# Designing a minibinder against a Planctomycetaceae STAS domain

The site on this STAS domain-containing protein from a Planctomycetaceae bacterium poses a mixed chemical problem. Aromatic and aliphatic side chains lie among serines, asparagines and charged groups, so a binder must cover oily surface without stranding polar atoms.

Target sequence: MADKDLVTTEVVDGVTILSFSANQVSLTESVMPLVSSAFLAAADADPPKVVLDMGNVAFFSSSFIEVMFRLWNRINKCENSGFAISGLNAYCKEILEVTNLTTVWNVYSTRDEAVAALRDA

Starting binder, a three-helix design of 65 residues: RLSPERAQEFFDGLRRMLARNLGLDEESARRMAESIVRYLRGPRPTEEDRAAGEDFLRLFRRAAN

In silico complex, binder last:
Amino acid sequence: MADKDLVTTEVVDGVTILSFSANQVSLTESVMPLVSSAFLAAADADPPKVVLDMGNVAFFSSSFIEVMFRLWNRINKCENSGFAISGLNAYCKEILEVTNLTTVWNVYSTRDEAVAALRDA
Amino acid sequence: RLSPERAQEFFDGLRRMLARNLGLDEESARRMAESIVRYLRGPRPTEEDRAAGEDFLRLFRRAAN
């Protein structure tokens, strides 16, 4: 299978859900261009309500923080936008905590909670 | 826990992001990246490590938009 299958995109109740097709994915430098392309495409939704489901992600590099920043920054300009993260393991959550990004982005335990939060906003 | 290999990869990427995208000179980027990685690897952050995380957020918000 080609690398372009790594990021899965779904729409549920007007919310775009980005997730990963492989279990225990490490988001390293080699996949960043593909991930970045898919993430920026999701920002073009109307309205751009995006859930990033990290449930299959074991680890991410700091370059992924930049990819999340670019997605969020692009969405944040738009009316009726929203960005939420779900399914972080303890390790990935700690990365966001030590950088204080959990004060910028809303984090939920499950994708359903994140979708509900953005749907009801 | 960050393995030594993952720690090095994370440090290198963070240093580059801080310098290229968040506007720090190379020495400041290196020092901040060291503090954040130390925070991730250690059991307890020092005052300097916590300050680095707060400074990262400040730079991050400044770069927004």

All structures and outcomes here are model predictions, untested by experiment. Each candidate modifies the best design so far and is compared with it. Target residues are labelled as such; all others are the binder's.

## The first helix and the binder's tail

What do glutamine in place of Glu9 and arginine in place of Leu14 do to the starting design?

Result: Predicted binding is greatly reduced, and no reliable complex emerges. Glu9 only grazes the target, while Leu14 makes a backbone hydrogen bond to target Ser62. Arginine may be too long and charged for this close approach, though either replacement could be responsible.

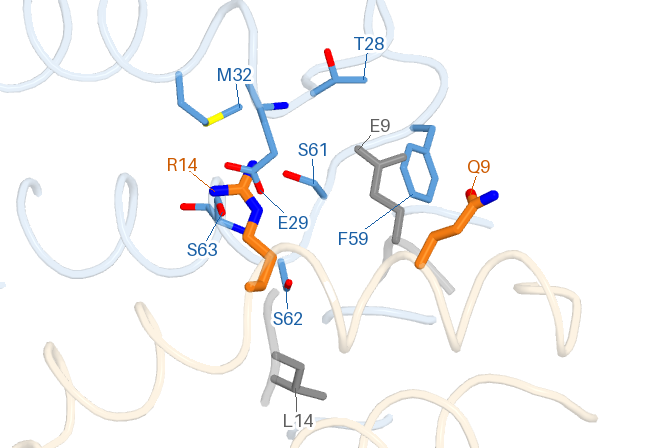
Gln9 and Arg14, overlaid on the earlier pose near target Glu29, Ser61 and Ser62, with old side chains gray, new ones orange and target residues blue. Throughout, dashed lines are the polar contacts of just the one model drawn; the text goes by what most predictions agree on, which may be fewer bonds.

How does the design fare with glutamine in place of Arg6 and tryptophan in place of Phe10?

Result: Predicted affinity increases, and both are kept. Gln6 rests against target Phe59, as arginine did. Trp10 retains phenylalanine's contacts with target Ser61, Ser62 and Ile95, and adds target Phe59, Phe60 and Ile65. It also hydrogen-bonds to the backbone of target Phe60. The larger ring, with its NH donor, is the likelier contributor.

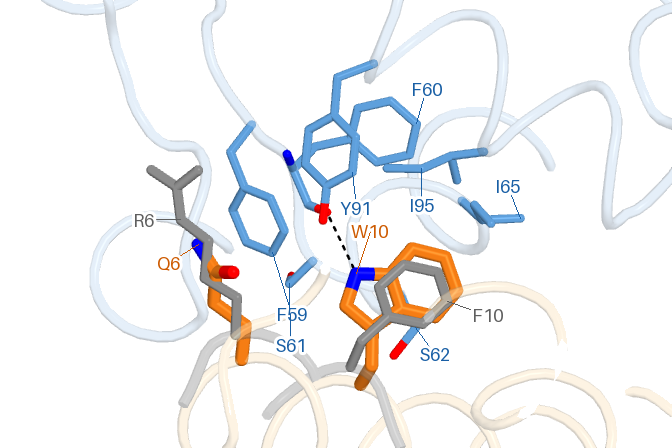
Trp10 and Gln6 with target Phe59, Phe60, Ile65 and Ile95.

What about methionine in place of Arg61, glutamine in place of Ala63 and aspartate in place of Ala64, at the third helix's end?

Result: The combination is predicted to be deleterious. Met61 reaches target Trp72 but cannot make arginine's hydrogen bonds to target Thr103. Asp64 gives up alanine's contact with target Trp72, and Gln63 finds no lasting partner.

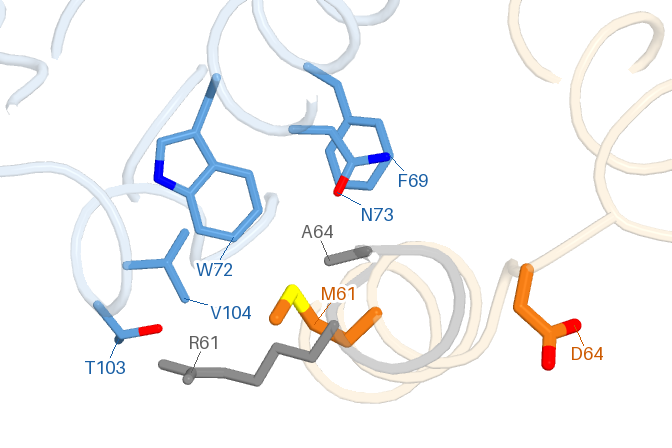
Met61 and Asp64 near target Trp72 and Thr103.

## The middle of the first and third helices

What follows from phenylalanine in place of Trp10 and valine in place of Gly53?

Result: Predicted affinity decreases sharply, leaving no dependable pose. Phenylalanine lacks tryptophan's reach and ring NH, while valine adds bulk where the glycine backbone bonds to target Asn100. Their effects cannot be separated here.

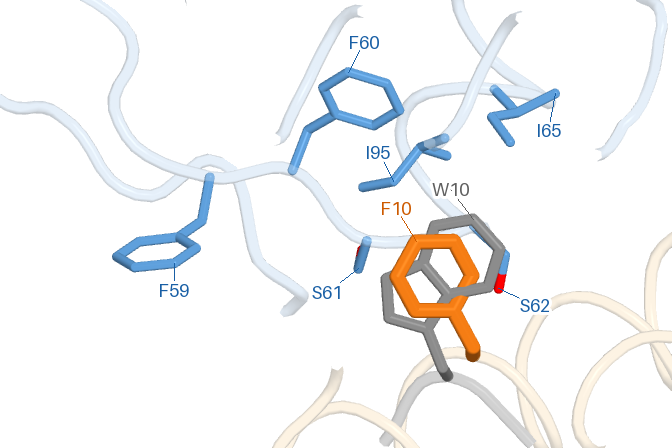
Phe10 in place of tryptophan, near target Phe60, Ser62 and Ile65.

How do glutamate in place of Arg1 and glutamate in place of Gly13 behave?

Result: They are predicted to be strongly deleterious, with no trustworthy pose. Arg1 brushes target Tyr91 and Gly13 brushes target Ser62. Glu13 might crowd that serine or repel target Glu29.

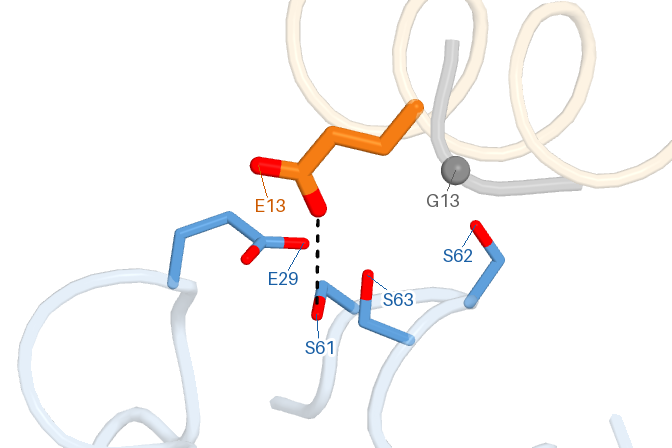
Glu13 near target Glu29 and Ser62.

What is the effect of phenylalanine in place of Met17 and glutamate in place of Leu57?

Result: Predicted binding is improved, and both carry forward. Phe17 stays against target Glu66 and trades target Ile65 for target Phe69, an aromatic partner. Glu57 keeps leucine's contact with target Asn100 while adding hydrogen bonds to it and to target Thr103. Both gains may outweigh the hydrogen bonds lost at Asn21 and Gly53.

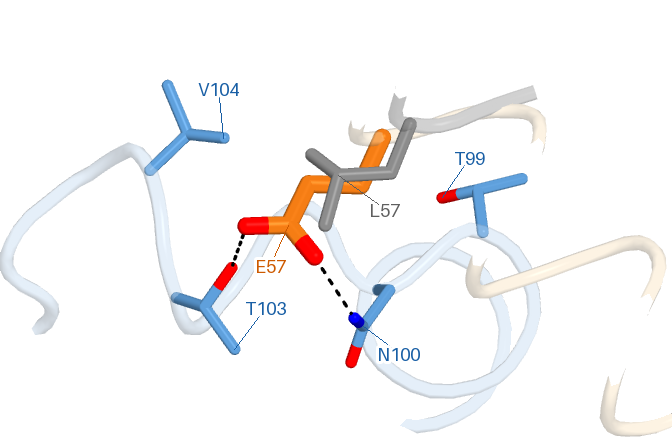
Glu57 with target Asn100 and Thr103.

What happens with methionine in place of Gln6 and alanine in place of Phe56?

Result: Predicted binding is much reduced, and the model settles on no convincing complex. Gln6 by now only skims target Phe59, but Phe56 covers target Thr99 and Leu101. Removing its ring probably leaves a hydrophobic gap.

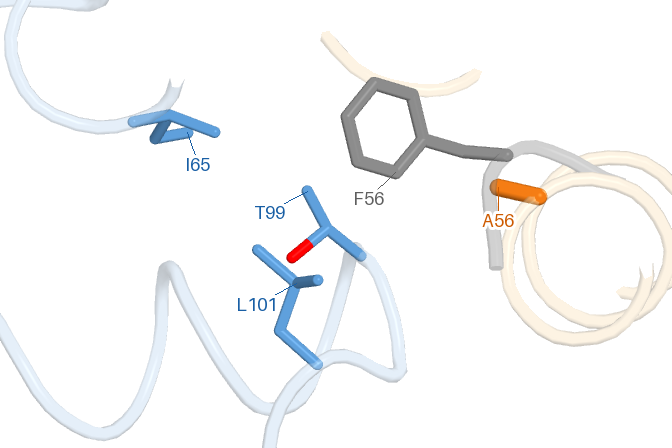
Ala56 near target Thr99 and Leu101.

And phenylalanine in place of Trp10, leucine in place of Glu57 and leucine in place of Phe60?

Result: Predicted affinity decreases steeply. Phe10 loses target Phe59, Phe60 and Ile65, and Leu57 cannot reproduce glutamate's hydrogen bonds. Leu60 holds target Phe69 and Leu101 but falls short of target Trp72, Val104 and Trp105. Each loss could contribute.

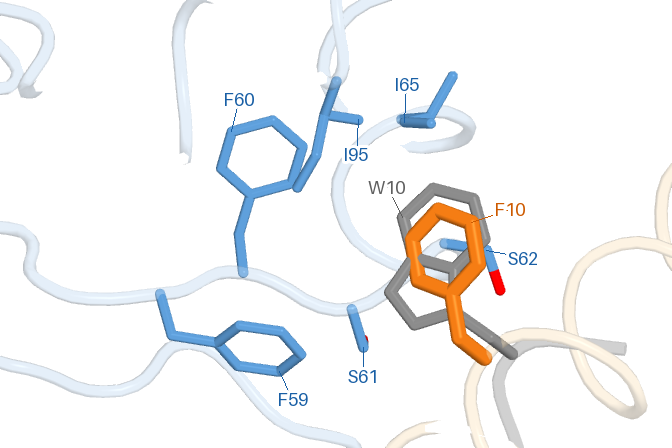
Phe10 in place of tryptophan, with target Phe59, Phe60 and Ile95.

## The second helix and the rim

What comes of arginine in place of Asn21, methionine in place of Tyr39 and serine in place of Leu40?

Result: The set is predicted to be highly deleterious. Unlike the lightly engaged asparagine, Arg21 forms a salt bridge with target Glu66, but it also approaches the positive target Arg70. Met39 preserves tyrosine's contact with target Val98. Ser40 largely abandons leucine's hold on target Ile95 and Val98, a plausible cost on this oily patch.

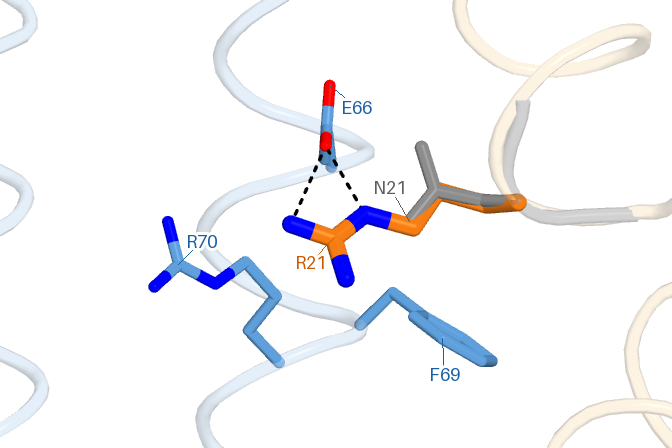
Arg21 with target Glu66, Phe69 and Arg70.

How about alanine in place of Tyr39, valine in place of Gly53 and glycine in place of Ala64?

Result: Together they are predicted to be beneficial, and all are retained. Val53 nestles against target Thr99 and Asn100, which glycine scarcely reached. Gly64 exchanges contact with target Trp72 for a backbone hydrogen bond to target Asn76. Ala39 mostly releases target Val98, so tyrosine's contact seems dispensable. Valine at 53, deleterious in its earlier pairing, is evidently acceptable in this setting.

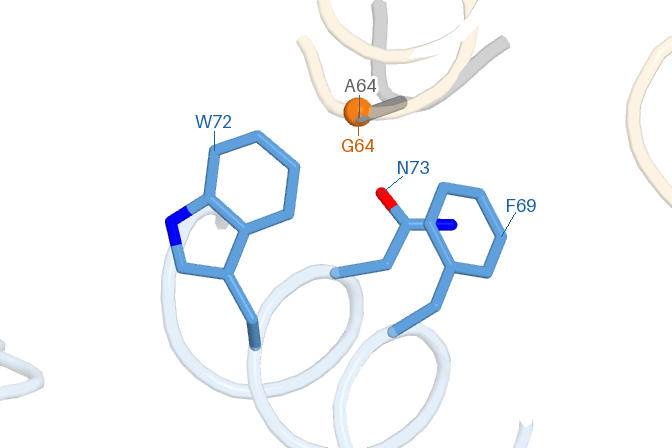
Gly64 near target Phe69, Trp72 and Asn73.

What do glycine in place of Arg1 and arginine in place of Asp12 bring?

Result: Predicted affinity increases, so both stay. Position 1 swaps a salt bridge with target Glu94 for a backbone hydrogen bond to target Tyr91, and Glu9 newly touches target Thr28. Neither residue at 12 holds a steady contact, so the contacts explain the gain only partly.

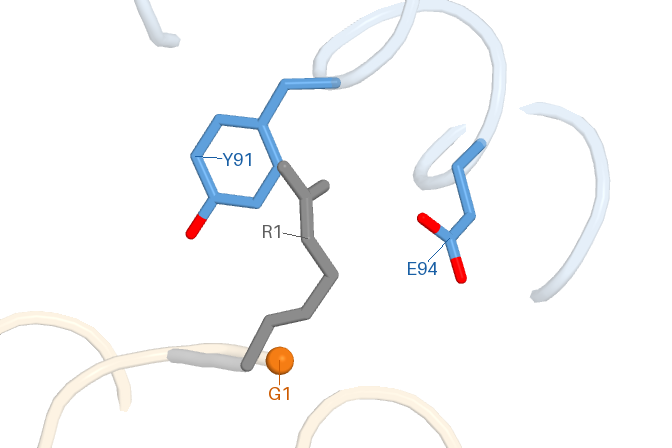
Gly1 with target Tyr91 and Glu94.

What changes with lysine in place of Leu2 and phenylalanine in place of Glu54?

Result: Predicted binding is reduced. Lys2 leaves target Phe59, a natural partner for leucine, for target Tyr91. Gln6 and Glu9 lose hydrogen bonds, while Phe54, like glutamate, hardly reaches target Asn100.

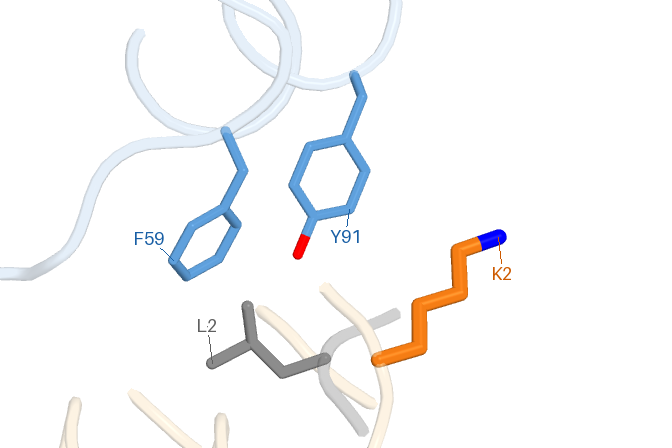
Lys2 with target Phe59 and Tyr91.

Where do isoleucine in place of Leu40 and aspartate in place of Glu54 lead?

Result: Predicted binding is essentially unchanged, and neither is adopted. Ile40 keeps target Ile95 and Thr99 but loses target Val98, while Asp54 gains a hydrogen bond to target Asn100. These small shifts may cancel.

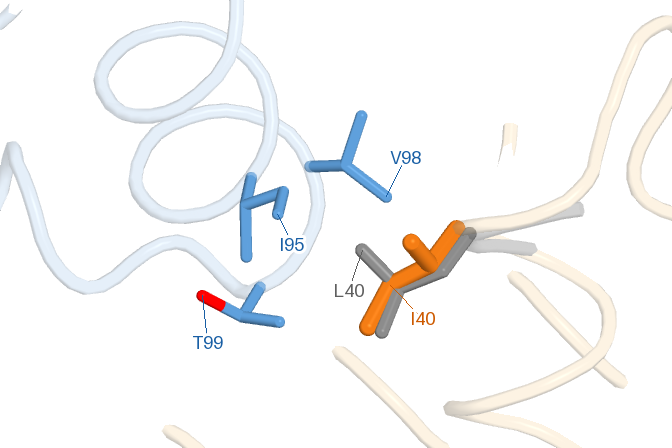
Ile40 with target Ile95, Val98 and Thr99.

What about aspartate in place of Asn21 and alanine in place of Glu47?

Result: The pair is predicted to be roughly neutral and is not kept. Asn21 now hydrogen-bonds to target Glu66 and Arg70. Aspartate forms a salt bridge with the latter but sits near the former's negative charge, probably an even trade. Position 47 has no lasting target contact either way.

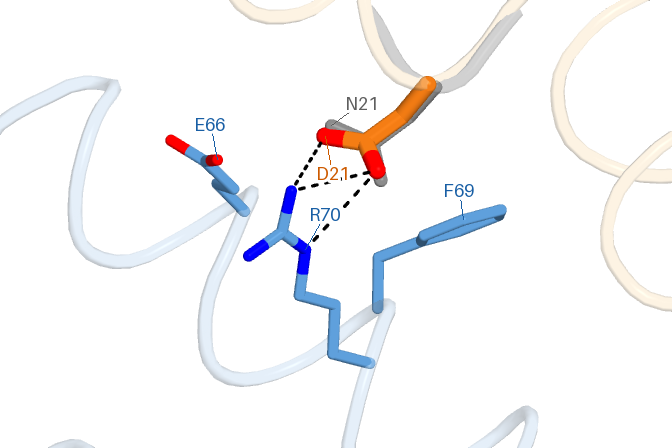
Asp21 with target Glu66, Phe69 and Arg70.

## The serine stretch and polar contacts

How does the design respond to phenylalanine in place of Trp10 and asparagine in place of Gly13?

Result: Predicted affinity decreases. Asn13 adds contact with target Ser62 and Ser63, but Phe10 again forfeits tryptophan's wider packing and its hydrogen bond to target Phe60. Every return to phenylalanine points toward tryptophan, although none tests it alone.

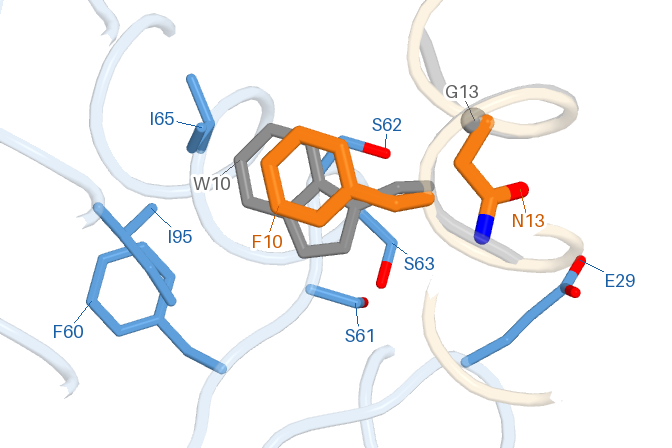
Phe10 and Asn13 with target Phe60, Ser62 and Ser63.

What do phenylalanine in place of Glu9 and isoleucine in place of Ala39 yield?

Result: Predicted binding is reduced. Ile39 restores contact with target Val98. Phe9, however, loses glutamate's packing against target Thr28 and Ser61 and its hydrogen bond to the backbone of target Glu29. This polar corner seems to suit an acceptor, despite the nearby negative charge.

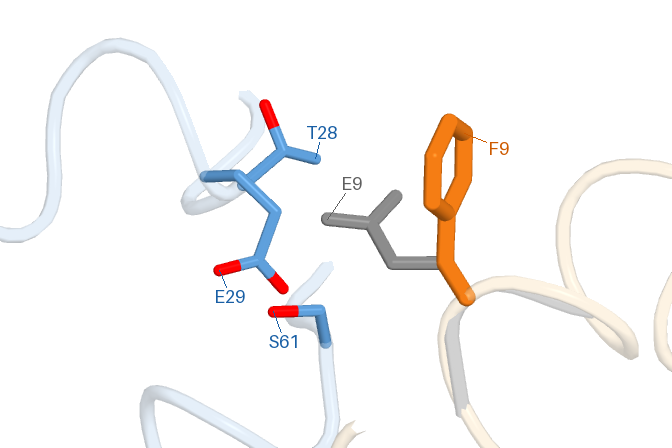
Phe9 near target Thr28, Glu29 and Ser61.

What is the outcome with asparagine in place of Trp10 and glutamine in place of Leu14?

Result: The change is predicted to be severely deleterious, and no credible pose remains. Polar amides replace the ring spanning target Phe59 to Ile95 and the leucine against target Ser62, probably removing too much hydrophobic surface.

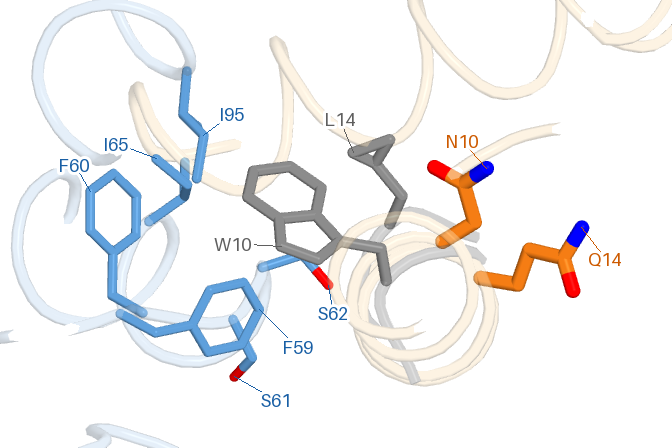
Asn10 and Gln14, overlaid on the earlier pose near target Phe59, Ser62 and Ile95.

How do isoleucine in place of Arg20 and aspartate in place of Glu57 compare?

Result: Predicted affinity decreases. Ile20 loses arginine's salt bridge with target Glu66. Asp57 still bonds to target Asn100 but, presumably because it is shorter, misses target Thr103.

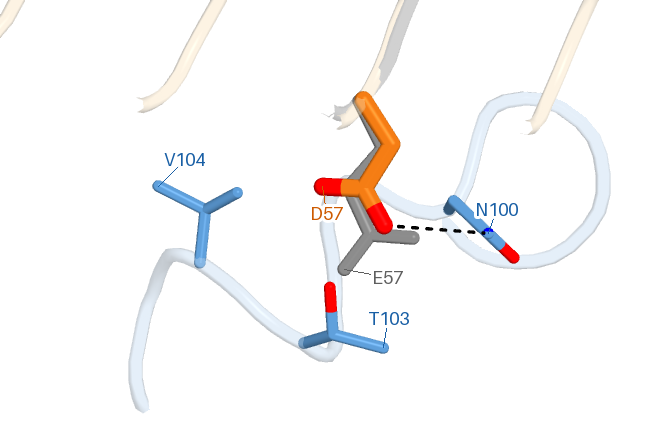
Asp57 near target Asn100 and Thr103.

## What this target wants

The best design overall is the candidate that introduces Gly1 and Arg12. It also carries Gln6, Trp10, Phe17, Ala39, Val53, Glu57 and Gly64. Its predicted binding is greatly improved over the start, with a confidently modelled interface.

Its sequence: GLSPEQAQEWFRGLRRFLARNLGLDEESARRMAESIVRALRGPRPTEEDRAAVEDFERLFRRAGN

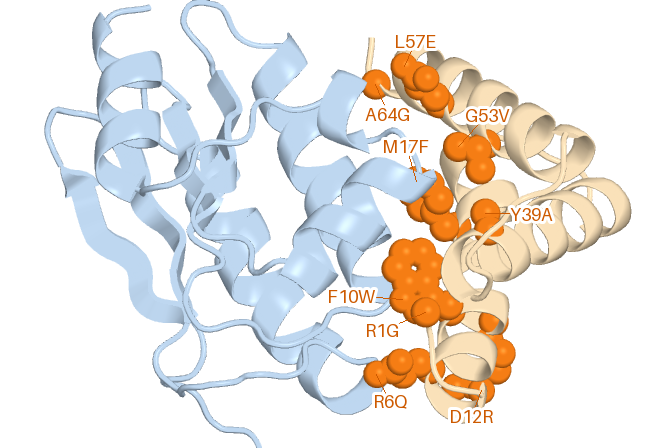
The final complex, with the target pale blue, the binder pale orange and side chains that differ from the start as orange spheres.

Because replacements come in groups, individual preferences are inferences. The predictions favor an aromatic core: Trp10 against target Phe59, Ile65 and Ile95, Phe17 against target Phe69, Phe56 over target Leu101, and Phe60 reaching target Trp72 and Trp105. Aliphatic side chains at 2, 14, 40 and 53 support it.

Around that core, they favor polar groups long enough to reach their partners: Glu9 for the backbone of target Glu29, Arg20 for target Glu66, Glu57 for target Asn100 and Thr103, and Arg61 for target Thr103. Small residues suffice at 1, 13, 39 and 64.

They weigh against shrinking the core aromatics, putting polar side chains at 14 or 40, and adding acids at 13 or 64. A charge at 21 offers no predicted gain, probably because either sign meets a like charge in target Glu66 or Arg70.